# Editing an antibody Fv against an Escherichia albertii invasin domain protein

The starting design is an antibody Fv whose VH and VL loops rest on strands and loops of the target, a sequence from an invasin domain 3-containing protein of Escherichia albertii. All structures and binding effects here are computed, not measured.

Target: MSLNSAITLDRTEYAAGELITVTVTLRDAQGNAVPDGAALLSGSSVTVEGADGPSGSWTGTDGTYTATWRAKTAGDDYHATLKL

Starting design: VH: EVQLVESGGGLVQPGGSLRLSCAASGFTLSKYKMSWVRQAPGKGPEWVANIGIFGGTTHYVDSVKGRFTISRDNAKNSLYLQMNSLRAEDTAVYYCARNSESGFGFDYWGQGTLVTVSS VL: DIQMTQSPSSLSASVGDRVTVTCRASEFVDNRFNWYQQKPGKAPKVLIYAAILRQSGVPSRFSGSGSGTDFTLTISSLQPEDFATYYCQQDMRRRFTFGQGTKLEIK

Numbering is sequential along each chain. Binder residues are marked VH or VL; unmarked residues belong to the target.

VH Ile53 and VH Phe54 lie against Glu13, while VH Phe104 covers Thr8. VH Lys33 and VL Arg94 form salt bridges with Asp76, which also hydrogen-bonds to VH His59. VL Ile52 and VL Leu53 cover Asn4 through Ala6 and Thr25, and VL Arg32 meets His79.

## VH F54W, VH S102M and VL L53M

Do these edits weaken or strengthen binding? Neither: predicted binding is steady, and the starting design stays.

VH Trp54 loses phenylalanine's contacts with Glu13 and Tyr14. VH Met102, like serine, only grazes the target. VL Met53 covers Ala6 and Thr25 as leucine does, suggesting that either nonpolar side chain fits.

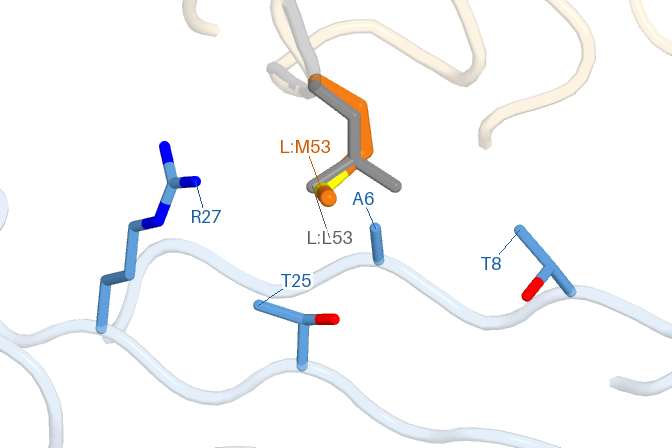
VL L53M beside Ala6, Thr8, Thr25 and Arg27, with the old side chain gray, the new one orange and target residues blue. Here and below, any dashes link polar atoms that lie close in one sampled model; only those that persist from model to model count as bonds in the text.

## VH G52N, VL D30E and VL N31T

Is this candidate a stronger binder, a weaker binder or unchanged? Stronger, by prediction, and all three edits carry forward.

VH Gly52 only brushes Glu13, whereas asparagine hydrogen-bonds to it and touches Asp76. Lengthening VL Asp30 to glutamate adds a hydrogen bond to His79. VL position 31 stays peripheral. The new polar contacts may help, but no edit can be credited alone.

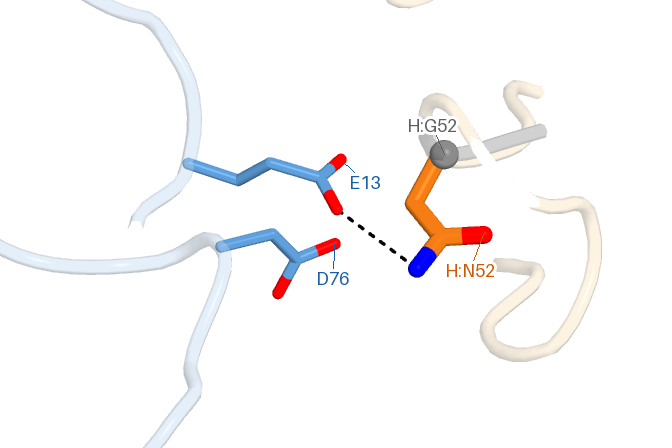
VH G52N beside Glu13 and Asp76.

## VH S102I and VL M92Y

Is this candidate better than, worse than or the same as the best design so far? Better in predicted binding, so both edits are kept.

VH Ser102 rests on Thr8; the larger, branched isoleucine also reaches Asp10. VL Tyr92 takes over methionine's contact with His79. Broader packing is a plausible reason, though either edit could be responsible.

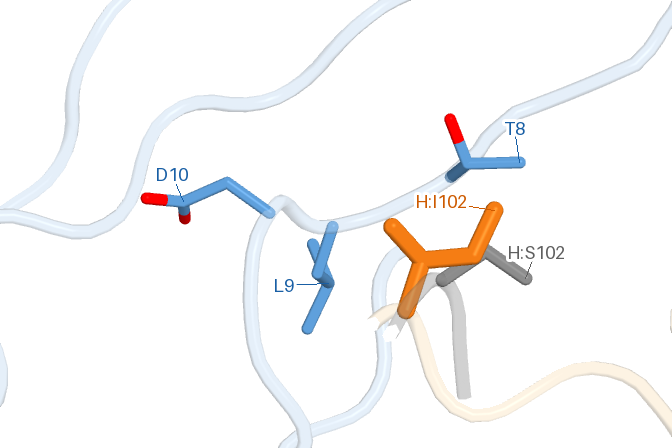
VH S102I beside Thr8, Leu9 and Asp10.

## VL Y92F

Does this edit make the association less stable? No, computed stability is about the same, and tyrosine stays.

Both rings lie against His79, so tyrosine's hydroxyl appears dispensable.

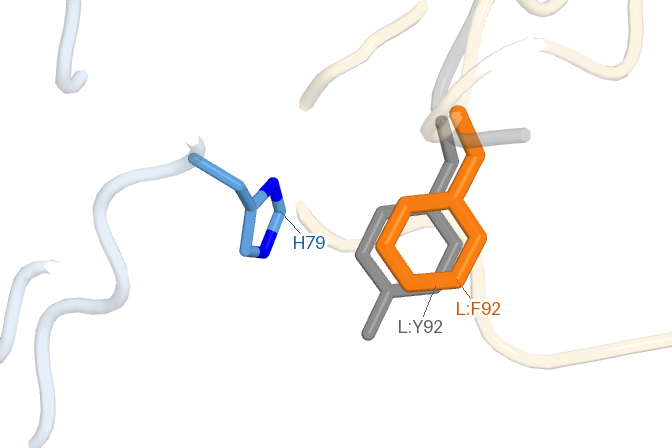
VL Y92F beside His79.

## VH I102T, VH F104N and VL L53N

Do these edits weaken or strengthen binding? They greatly weaken predicted binding and are dropped.

Three nonpolar side chains turn polar. VH positions 102 and 104 give up their packing on Thr8, and VH 102 also loosens from Asp10. VL Asn53 trades contact with Ala6 and Thr25 for a hydrogen bond to Arg27. That bond probably cannot repay the combined loss of buried surface.

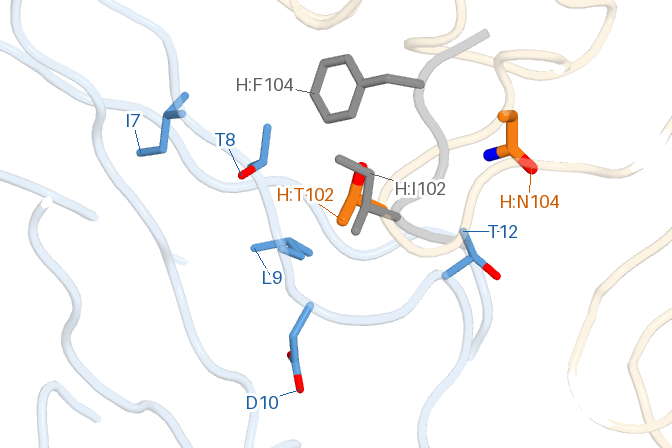
VH I102T and VH F104N beside Ile7, Thr8, Leu9, Asp10 and Thr12.

## VH I53F and VL L53D

Where does this pair belong: stronger, weaker or no change? It is predicted to be far weaker and is discarded.

The candidate has no reliable modelled placement, so its contacts are unknown. A ring might crowd Glu13, where VH Ile53 sits, or aspartate might bury a charge where VL Leu53 covers Ala6 and Thr25.

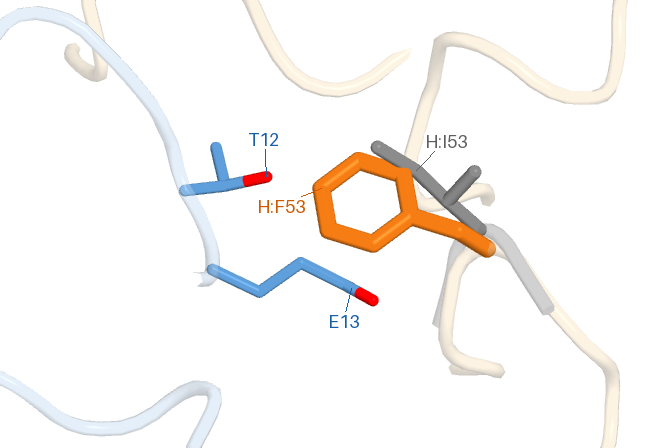
VH I53F beside Thr12 and Glu13, with the candidate laid onto the earlier design's pose.

## VH I102N and VL I52Y

Does this candidate bind better, worse or the same? Far worse, the prediction says, and neither edit is kept.

No trustworthy arrangement emerges. VH Ile102 normally covers Thr8 and Asp10, while VL Ile52 fits against Asn4 through Ala6 and Arg27, hydrogen-bonding to the last through its backbone. Added polarity at the first site or bulk at the second could be responsible.

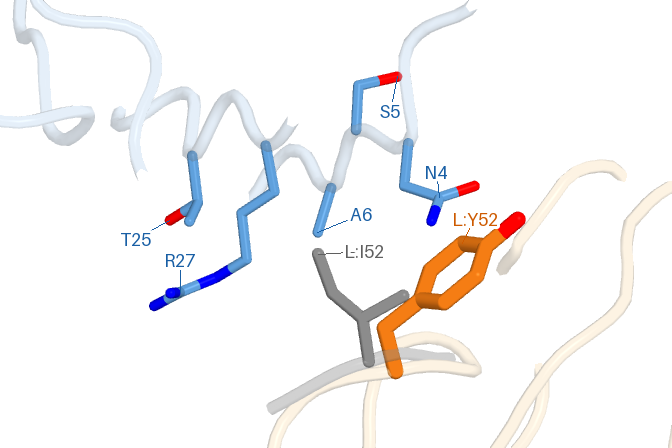
VL I52Y beside Asn4, Ser5, Ala6, Thr25 and Arg27.

## VH S100D and VL I52F

Do these edits destabilize the association? Yes, it is predicted to be much less stable, and both are dropped.

VL Phe52 keeps isoleucine's neighbors but loses the backbone hydrogen bond to Arg27. VH Asp100 lacks even serine's faint touch on Thr12, and contacts with Glu13 and His79 disappear elsewhere. A ring may shift the fit, or the added acid may be repelled by this acidic region.

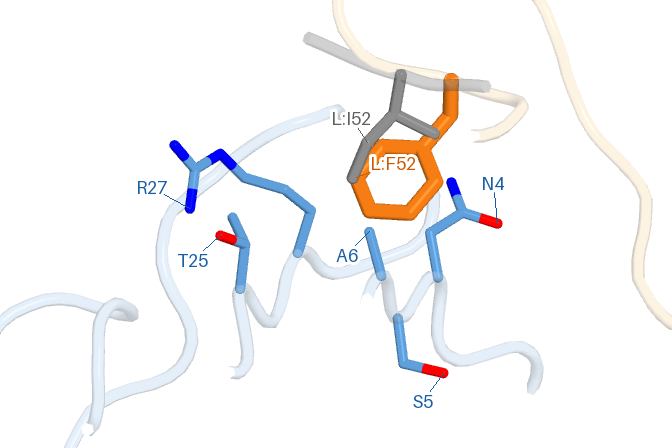
VL I52F beside Asn4, Ser5, Ala6, Thr25 and Arg27.

## VH G103P

Does proline here weaken or strengthen binding? Neither, by prediction, so glycine stays.

Glycine skims Thr12, while proline rests on Leu9. The salt bridge to Asp77 passes from VL Arg94 to VL Arg93. The loop seems to tolerate a stiffer residue without profiting.

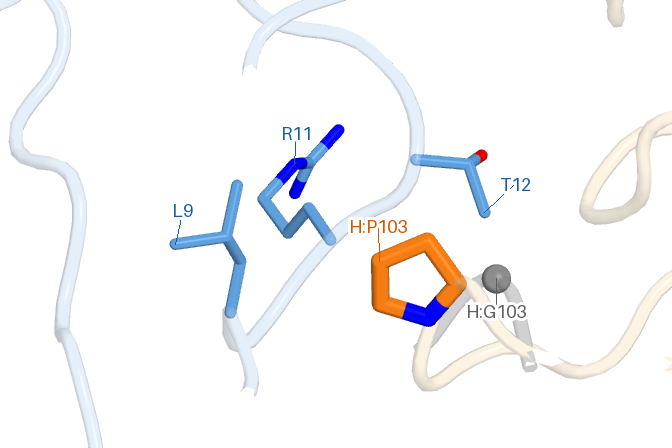
VH G103P beside Leu9, Arg11 and Thr12.

## VH N52S

Is this a stronger binder, a weaker binder or no change? No change is predicted, and asparagine remains.

In the best design so far, asparagine lies against Glu13; the shorter serine only brushes Glu13 and Asp76. That packing apparently contributes little.

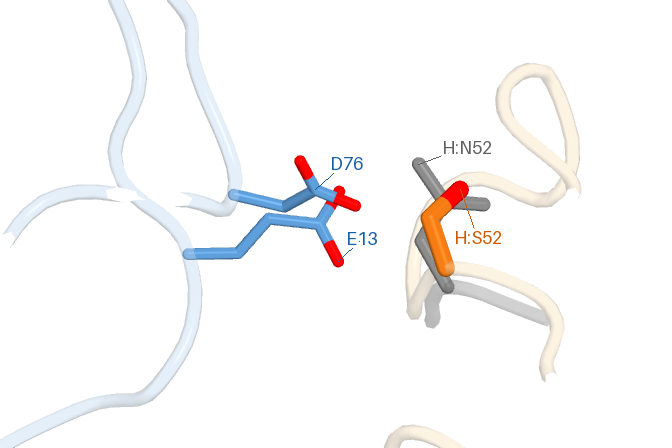
VH N52S beside Glu13 and Asp76.

## VH I102T and VL A50I

Is this pair better than, worse than or level with the best design so far? Far worse in computed binding, so it is set aside.

The complex cannot be placed with confidence. Threonine offers Thr8 and Asp10 less nonpolar surface than VH Ile102, and isoleucine may overfill the space where VL Ala50 skims Ala6 and Thr8. Neither explanation is isolated.

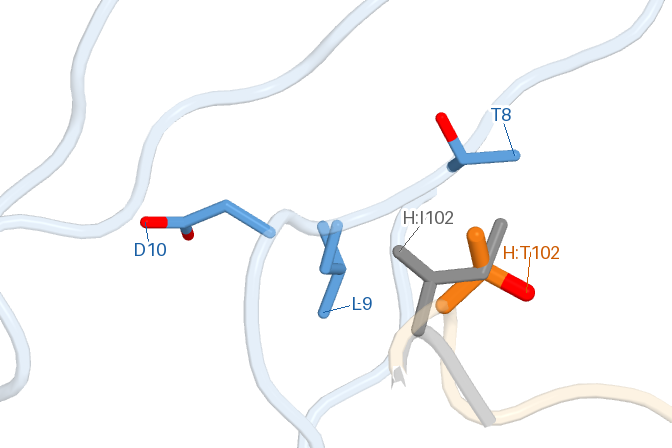
VH I102T beside Thr8, Leu9 and Asp10.

## VH E101Q

Does this edit make the association less stable? No, it is predicted to become more stable, and glutamine carries forward.

Both side chains only graze Asp10, Arg11 and Thr12. Elsewhere, VH Thr57 gains a hydrogen bond to Asp76, while VL Glu30 and VL Tyr92 lose contacts with His79. Direct contacts do not explain the gain; removing a negative charge near Asp10 may ease repulsion.

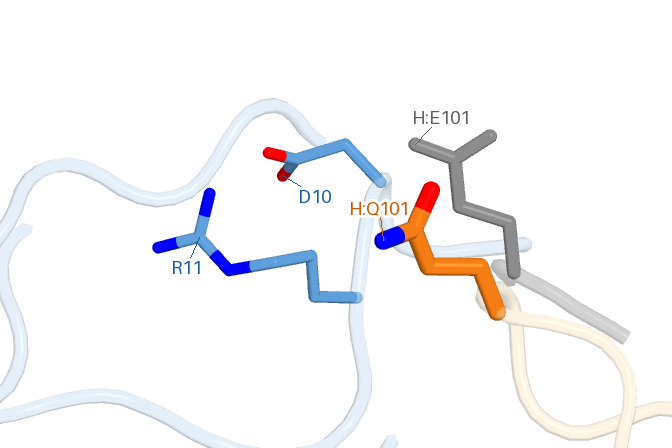
VH E101Q beside Asp10 and Arg11.

## VH I53L

Does this edit weaken or strengthen binding? It weakens predicted binding, so isoleucine stays.

Leucine still touches Glu13 but loses the backbone hydrogen bond to it. VH Thr57 also releases Asp76, although VH Lys33 gains a salt bridge there. Isoleucine's branching next to the backbone may hold the loop in a better shape.

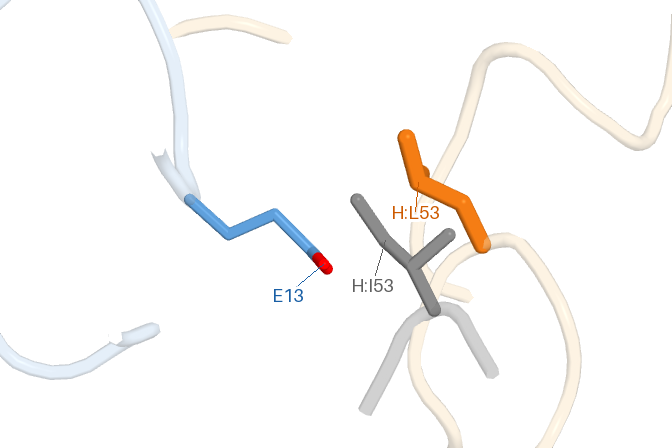
VH I53L beside Glu13.

## VH I53L, VH S100A and VL R32E

Is this candidate stronger, weaker or unchanged? It is a weaker binder by prediction and is not kept.

VH Leu53 again loses the bond to Glu13. VH Ala100 grazes Thr12, where serine has no lasting contact, and VL Glu32 adds a hydrogen bond to the His79 packing that arginine provides. The companion edits do not rescue the leucine.

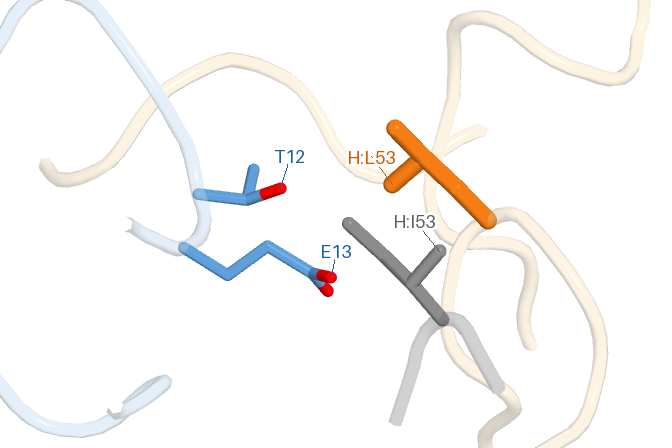
VH I53L beside Thr12 and Glu13.

## VL R32E

Is this edit alone better, worse or the same for binding? Worse, as modelled, so arginine stays.

Glutamate keeps arginine's contact with His79 and adds a hydrogen bond, but VH Thr57 loses its bond to Asp76. Reversing the charge near a loop bearing Asp76 and Asp77 may cost more than the new bond supplies.

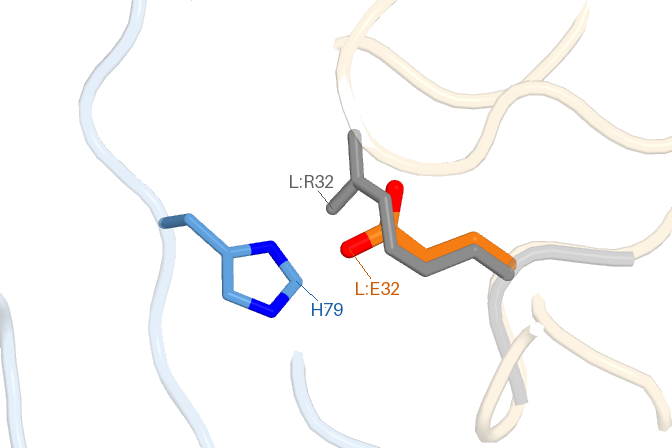
VL R32E beside His79.

## The resulting design

The best design overall carries VH G52N, E101Q and S102I with VL D30E, N31T and M92Y. It is predicted to bind far better than the start, with moderate confidence in its interface.

Final design: VH: EVQLVESGGGLVQPGGSLRLSCAASGFTLSKYKMSWVRQAPGKGPEWVANINIFGGTTHYVDSVKGRFTISRDNAKNSLYLQMNSLRAEDTAVYYCARNSQIGFGFDYWGQGTLVTVSS VL: DIQMTQSPSSLSASVGDRVTVTCRASEFVETRFNWYQQKPGKAPKVLIYAAILRQSGVPSRFSGSGSGTDFTLTISSLQPEDFATYYCQQDYRRRFTFGQGTKLEIK

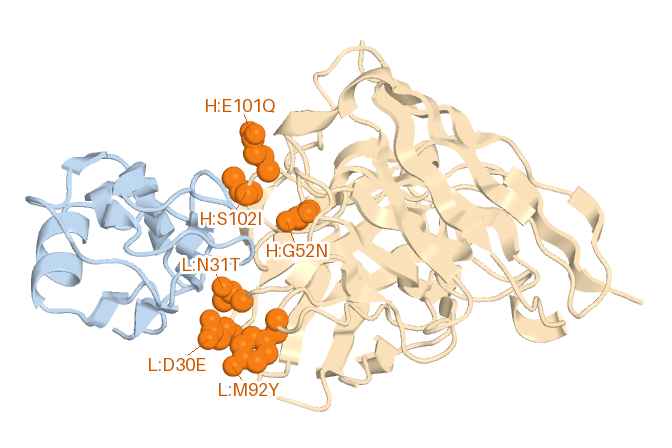
The whole final complex, with the target pale blue, the binder pale orange and side chains that differ from the start as orange spheres.

## What this target wants from a binder

The predictions favor nonpolar cover on the target's strands: VH Ile102 and VH Phe104 over Thr8, VL Ile52 along Asn4 through Ala6, and leucine or methionine at VL 53 over Ala6 and Thr25. Polar replacements at VH 102, VH 104 and VL 53, and rings at VL 52, fare badly, though always alongside other edits.

At the target's loops, the predictions favor VH Ile53 with its backbone bond to Glu13, and neutral glutamine at VH 101 near Asp10. Hydrogen-bonding side chains at VH Lys33, VH Asn52 and VH Thr57 surround Asp76, VL Arg94 pairs with Asp77, and VL Arg32 rests on His79. They argue against leucine at VH 53 and against adding negative charge near these acidic loops, even when it brings a new hydrogen bond.